# Side-chain changes in a nanobody designed against a NIPSNAP domain protein

The target was a bacterial NIPSNAP domain-containing protein.

Target sequence: MKELGGHQHLGEIYEMRTYTYEPGAMPELLKRWADSLPDREKFSPLAAGMYTELGNLNKWMHIWPYKDLNHRAEVRAESSKLPNWPSGAPGRISQENKIMIPASCSPMH

Starting nanobody, numbered sequentially along the chain: QVQLQESGGGLVQPGGSLRLSCAASGSTVSDYSMGWYRQPPGKQREWVATIFLLGFILYADSVKGRFAISRDNAKNTVYLQMNDLKPEDTAVYYCNAKNRDGDSWGQGTQVTVSS

Here is the predicted structure of the unmutated complex.
Amino acid sequence: MKELGGHQHLGEIYEMRTYTYEPGAMPELLKRWADSLPDREKFSPLAAGMYTELGNLNKWMHIWPYKDLNHRAEVRAESSKLPNWPSGAPGRISQENKIMIPASCSPMH
Amino acid sequence: QVQLQESGGGLVQPGGSLRLSCAASGSTVSDYSMGWYRQPPGKQREWVATIFLLGFILYADSVKGRFAISRDNAKNTVYLQMNDLKPEDTAVYYCNAKNRDGDSWGQGTQVTVSS
């Protein structure tokens, strides 16, 4: 679905989720994510997923667009029924969620 | 595995309309995120529209307001209604079904918008 070279208007609100993991957890986490993400994306797309290379390490950040909070609730209720989602690894220390509004100048708006 | 067959392409004048059909067999369209892509002459294939499992729909900016994707589960078919066609819409149109093990694609149908 995602194509190179263009704006992505994927939703009206964007949820940014940031998870902190114990050192060493990232390779296993990313493998589990890669395995399960295709099934999750049948419901709604992932806009971005990134982990820290430098600075405050061991963070996994991922962004989910939705039409509105009711759409988010519906997607999360249905996707929670998947046998392989949510995808996580041992060693999660914390998580932080933010509902964000993309700026009009953003390619992701 | 799902097999996809597009139809409904053709030659049309600017401002005209066409409806593309994507008939599925081997599986049910309601089990997939279904989409349309197009490949203009001499360009890379580009995304056009997607209908997700719960019925949420996304469109590429270039077709929003002119194209409409829909799904008919009884006929196991996905449609792309294309209105107000422009020469820039000329392309081979492909139907797509997203799957864990890789996407399924149809063979494509040619749409040509020309005077």

All structures and all effects of mutations described here were computed, not measured.

Round 1. The mutation L53D replaced a leucine in the binder's CDR2 loop. In the starting design, which served as the first reference, L53 lay against the target's helical residues K42 and F43 and formed a main-chain hydrogen bond with K42. The variant was predicted to bind far worse, and no reliable complex emerged. Aspartate could in principle pair with lysine, but placing a charge against a phenyl ring and the hydrocarbon stem of K42 probably cost more than it offered.

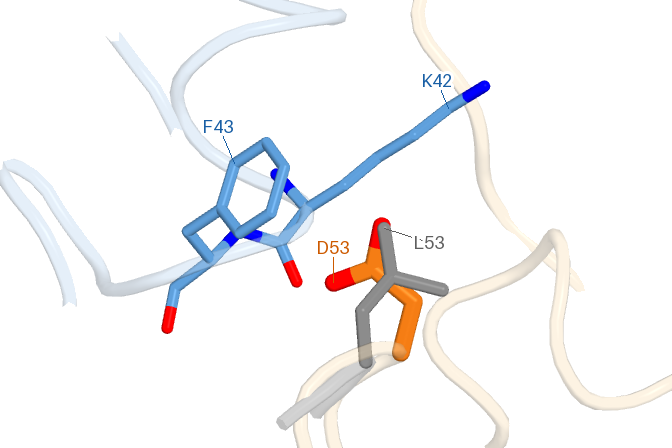
L53D overlaid on the reference pose near target K42 and F43, with the old side chain gray, the new one orange and target residues blue. In every panel, a dashed line is a polar contact in that particular model; a bond that most other predictions lack is treated as absent in the text.

Round 2. L53G removed the same side chain from its place against target K42 and F43. Introducing it sharply decreased the predicted affinity and left the binder's position uncertain. Glycine retains the backbone atoms needed for the hydrogen bond, so those atoms alone were apparently insufficient. The leucine probably supplied nonpolar contact and helped hold the loop in shape.

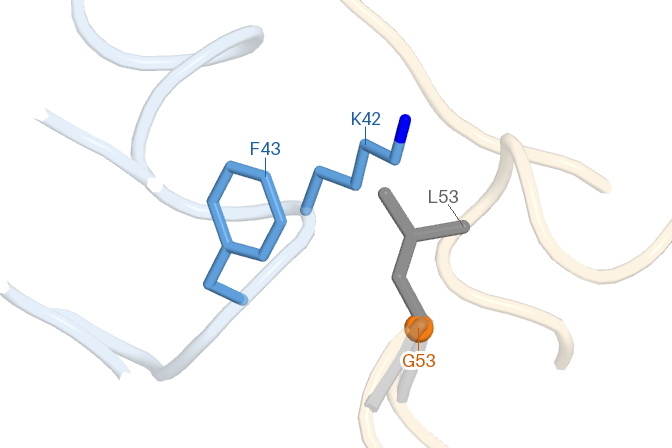
L53G beside target K42 and F43.

Round 3. L54W enlarged the next CDR2 residue, which sat between target F43 and the helix bearing E74, V75 and E78. It amounted to a major downgrade in predicted binding, with no dependable docking arrangement. A recess between helices may accommodate a leucine yet leave too little room for a rigid indole ring.

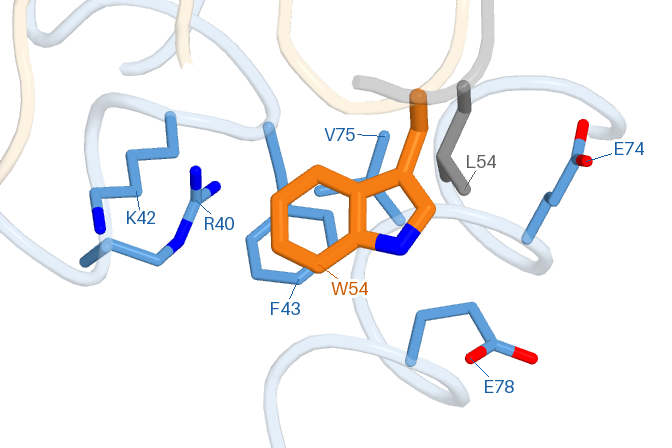
L54W overlaid on the reference pose among target F43, E74, V75 and E78.

Round 4. D31G+T50V+F56I+R100Q altered all three CDRs. The binder's D31 had only grazed target K42, and T50 had no persistent contact. F56 had rested on target K67 and H71, while R100 had formed a salt bridge with target D39. Computationally, this binder compared very unfavorably with the reference and found no well-defined placement. Loss of the aromatic ring or of the ion pair could have contributed, but the four mutations could not be judged separately.

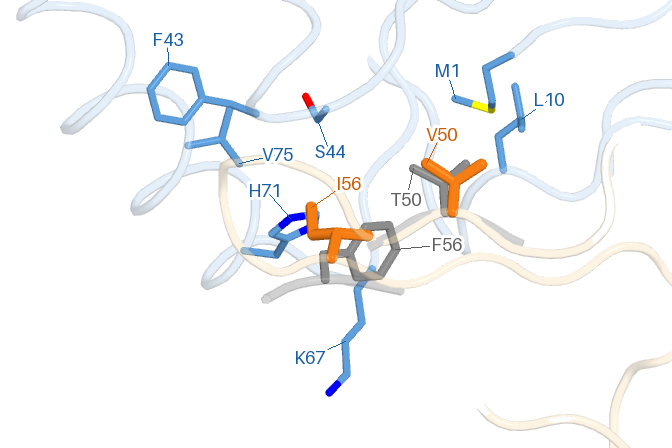
F56I and T50V overlaid on the reference pose, with target L10, F43, K67 and H71 among the residues drawn.

Round 5. L54N put a polar amide in place of the leucine that touched target F43, E74, V75 and E78. Its predicted effect on binding was strongly unfavorable, and the complex could not be modelled with confidence. Asparagine is close to leucine in size but is a poor partner for phenylalanine and valine. Together with L54W, this suggested that the site required both nonpolar character and modest bulk, despite the glutamates around it.

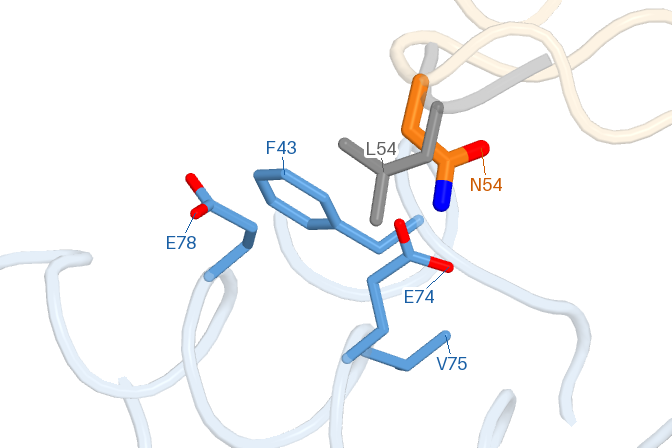
L54N with target F43, E74, V75 and E78.

Round 6. L58Y changed a CDR2 leucine that met the target's loop residues L10 and P45. For this variant, the computed interface was much poorer, with no trustworthy binding geometry. Tyrosine often stacks well on proline, but here its length or its hydroxyl group may have been difficult to accommodate.

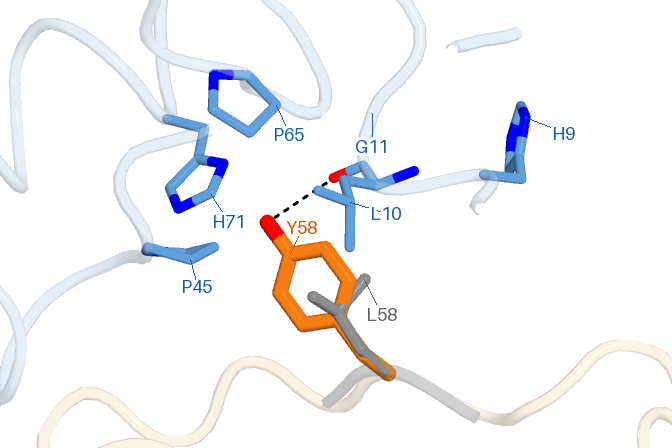
L58Y near target L10, G11 and P45.

Round 7. S33R+I57A+R100A+D103N combined four mutations. The binder's S33, in CDR1, had touched target K42, and R100, in CDR3, had been paired with target D39. Neither I57 nor D103 had made a lasting contact. Introducing the set increased the predicted affinity, and the variant became the reference. R33 formed salt bridges with target E3 and E41, while A100 stayed against D39 and hydrogen-bonded to it through its own backbone. A57 and N103 remained out of contact, and the binder's framework residue Y37 lost a hydrogen bond to the backbone of target M1. The new ion pairs were a plausible source of the gain, although no mutation was isolated. The salt bridge at position 100 was evidently dispensable in this combination.

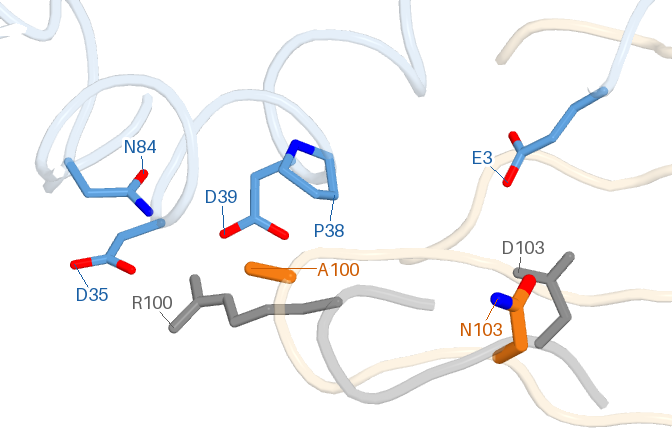
R100A and D103N, with target E3, D35, P38, D39 and N84.

Round 8. L53W placed the largest aromatic side chain where leucine had contacted target K42 and F43. This was a severe downgrade in modelled binding, and no convincing complex was obtained. Since aspartate and glycine had also fared badly, the position appeared to need a nonpolar group of the right size. The indole may have held the loop too far away for the main-chain hydrogen bond.

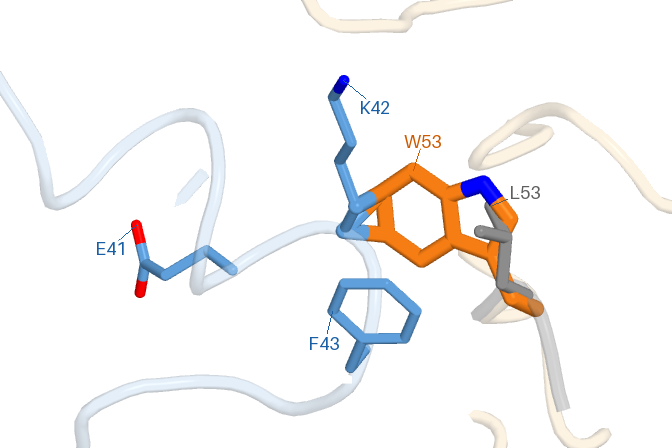
L53W beside target E41, K42 and F43.

Round 9. K98W replaced a CDR3 lysine that lay against target E3 and formed a salt bridge with it. Computationally, the variant bound comparably to the reference, and the mutation was not kept. W98 settled on target P38, E41 and K42, and the binder's R33 gained a hydrogen bond to the backbone of E41. However, the binder's F52 lost contact with K42, and A100 lost its hydrogen bond to D39. The gains and losses seem to have roughly cancelled.

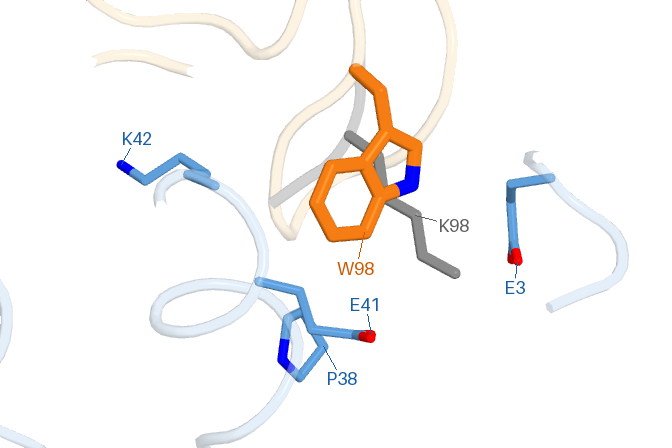
K98W with target E3, P38, E41 and K42.

Round 10. Y32R+R33Q+L53I+L58E changed two residues each in CDR1 and CDR2. The binder's Y32 had merely brushed target K42, R33 had paired with E3 and E41, L53 had packed against K42 and F43, and L58 had touched L10. The predicted effect was highly unfavorable, leaving no credible bound arrangement. The set removed the charge at position 33, reshaped a sensitive leucine and put a carboxylate at a nonpolar contact. Any of these might have been responsible.

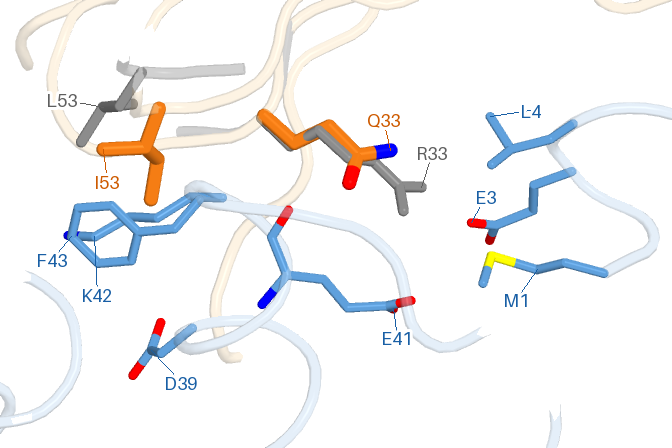
R33Q and L53I overlaid on the reference pose, with target E3, E41, K42 and F43 among the residues drawn.

Round 11. F52G deleted a CDR2 ring that spanned target K42, F43, S44 and P45, where a helix gives way to a loop. The variant was expected to bind far worse, and its orientation on the target was unresolved. Glycine presumably left this broad patch uncovered and may also have loosened the loop carrying L53 and L54.

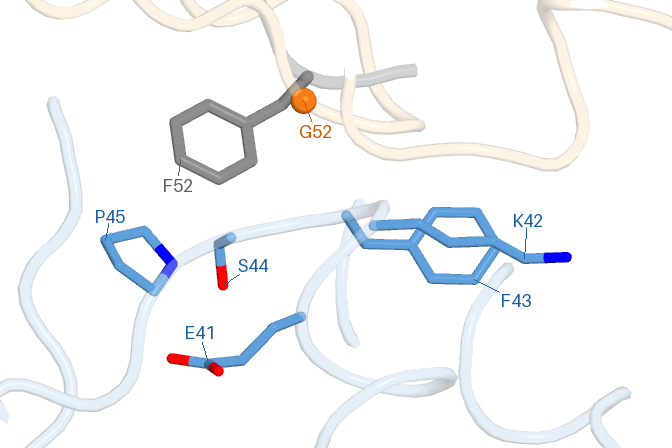
F52G overlaid on the reference pose beside target E41 through P45.

Round 12. R33K exchanged one basic residue for another at the position bridging target E3 and E41. Introducing it increased the computed affinity, and it was carried into the reference. K33 kept the salt bridge with E3 and lay against E41 without pairing with it, while the binder's K98 gained contact with target P38. The slimmer lysine may have let neighboring residues settle more comfortably, but the contacts did not clearly explain the gain.

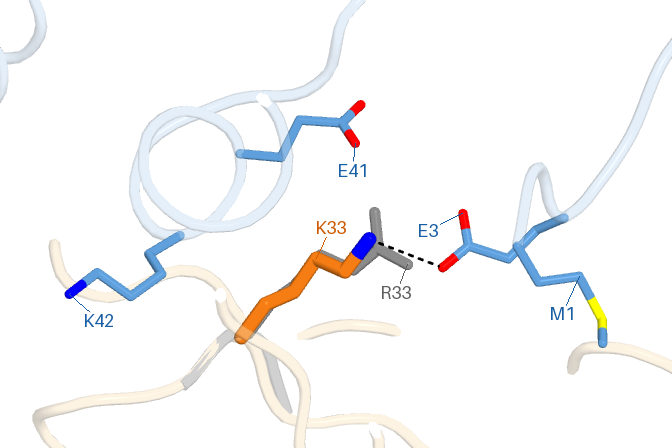
R33K with target M1, E3, E41 and K42.

Round 13. F52N substituted a small amide for the ring that now covered target E41 through P45. It represented a large downgrade in predicted binding and yielded no reliable pose. Neither glycine nor asparagine could stand in for phenylalanine, which pointed to a need for a broad nonpolar surface here.

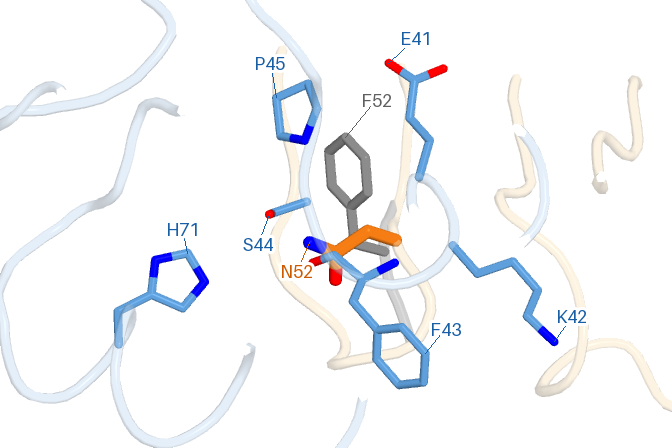
F52N overlaid on the reference pose near target E41 through P45 and H71.

Round 14. K98V shortened and neutralized the lysine that, in the current reference, rested on target P38. In the calculation, this binder performed about as well as the reference, and lysine was retained. V98 made only glancing contact with target P38 and K42. With lysine, tryptophan and valine giving similar results, the position appeared to contribute little that was specific.

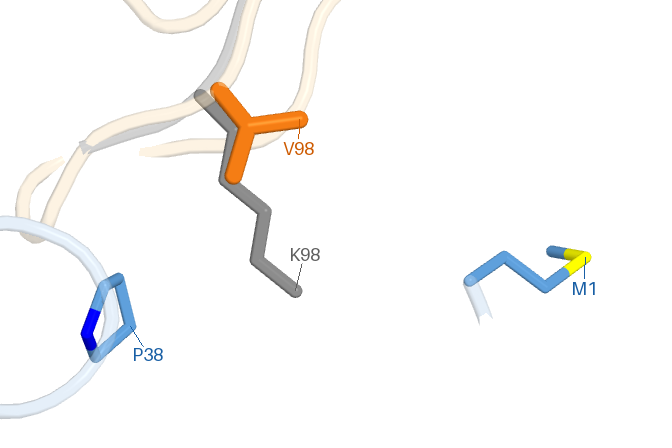
K98V with target M1 and P38.

Round 15. A100S added a hydroxyl to the alanine that touched target D39 and hydrogen-bonded to it through the backbone. The predicted effect on binding was essentially nil, so alanine stayed. S100 preserved the backbone bond and added a side-chain hydrogen bond to D39, but the binder's K98 and N99 lost contact with target P38 and K42, respectively. Those losses may have offset the new bond, which would in any case have had to compete with water.

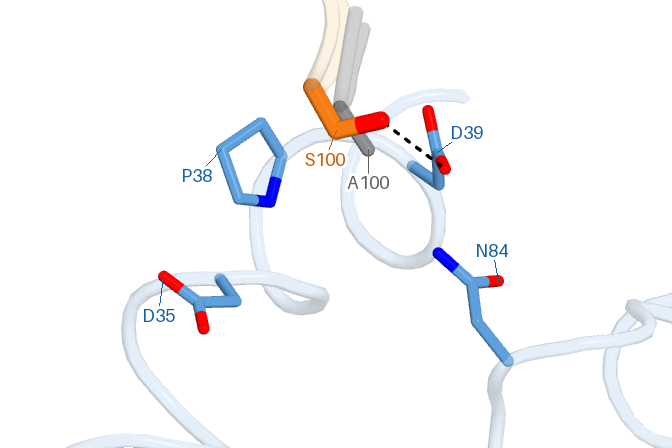
A100S with target D35, P38, D39 and N84.

Round 16. F56W enlarged a CDR2 ring whose only steady partner at this stage was target H71. For this variant, the interface was predicted to bind better, and it became the reference. W56 retained H71 and also reached target L10, G11, S44, P45, Y66 and K67. Unlike the sites around L53 and L54, this one apparently had spare room, and the indole could fill it by spanning loops, a strand and a helix.

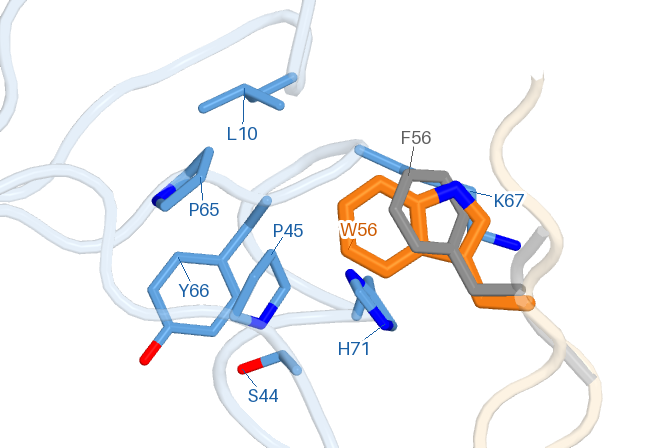
F56W among target L10, S44, P45, Y66, K67 and H71.

Round 17. D31S+W56F+A57I+A100R restored three starting residues and changed a fourth. The binder's D31 had skimmed target K42, W56 had filled the site between L10 and H71, A57 had lacked a steady partner, and A100 had been hydrogen-bonded to D39. Introducing these mutations greatly decreased the predicted affinity, and they were discarded. F56 reached only target P45 and H71. R100 touched D39 and N84 with neither a salt bridge nor the backbone bond, and the binder's K98 lost contact with P38. S31 and I57 engaged the target no more than their predecessors had. Given round 16, the smaller ring probably accounted for part of the decline, although the other mutations may have shared in it.

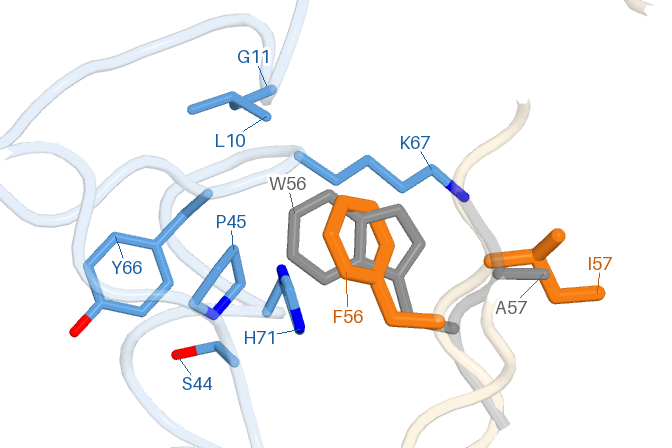
W56F and A57I, with target L10, P45, Y66, K67 and H71 among the residues drawn.

The best design was the one from round 16, which differed from the start by S33K+F56W+I57A+R100A+D103N. It was predicted to bind far better than the starting nanobody, though its modelled interface carried only moderate confidence.

Final sequence: QVQLQESGGGLVQPGGSLRLSCAASGSTVSDYKMGWYRQPPGKQREWVATIFLLGWALYADSVKGRFAISRDNAKNTVYLQMNDLKPEDTAVYYCNAKNADGNSWGQGTQVTVSS

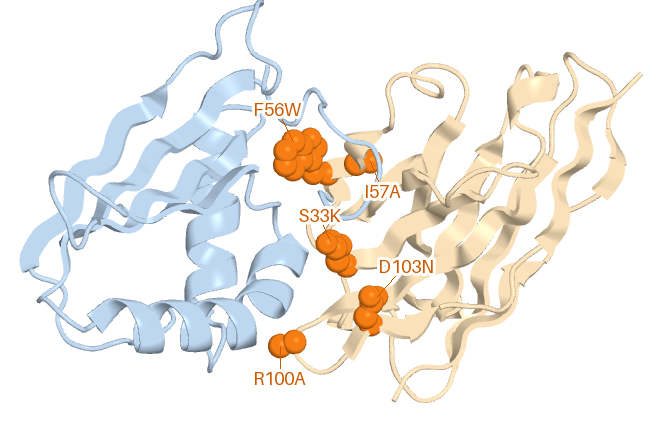
The final complex, with the target pale blue, the binder pale orange and the side chains that differ from the start shown as orange spheres.

For this target, the predictions favored an interface built on a nonpolar CDR2. The binder's F52 covered target E41 through P45, L53 fitted against K42 and F43 while making a main-chain hydrogen bond, and L54 lay between F43 and V75. L58 touched target L10, and the framework's W47 met M1 and L4. Position 56 was the one place where added aromatic bulk improved predicted binding, with tryptophan preferred over phenylalanine.

Around this core, the predictions favored lysine over arginine at binder position 33, near target E3 and E41, although in the final model it was K98 that paired with E3. Position 98 nevertheless tolerated quite different side chains, and either alanine or serine at position 100 allowed a backbone hydrogen bond to target D39. The changes to avoid, by the same predictions, were small or polar residues at 52, glycine or aspartate at 53, asparagine at 54, and large aromatic rings at 53, 54 or 58.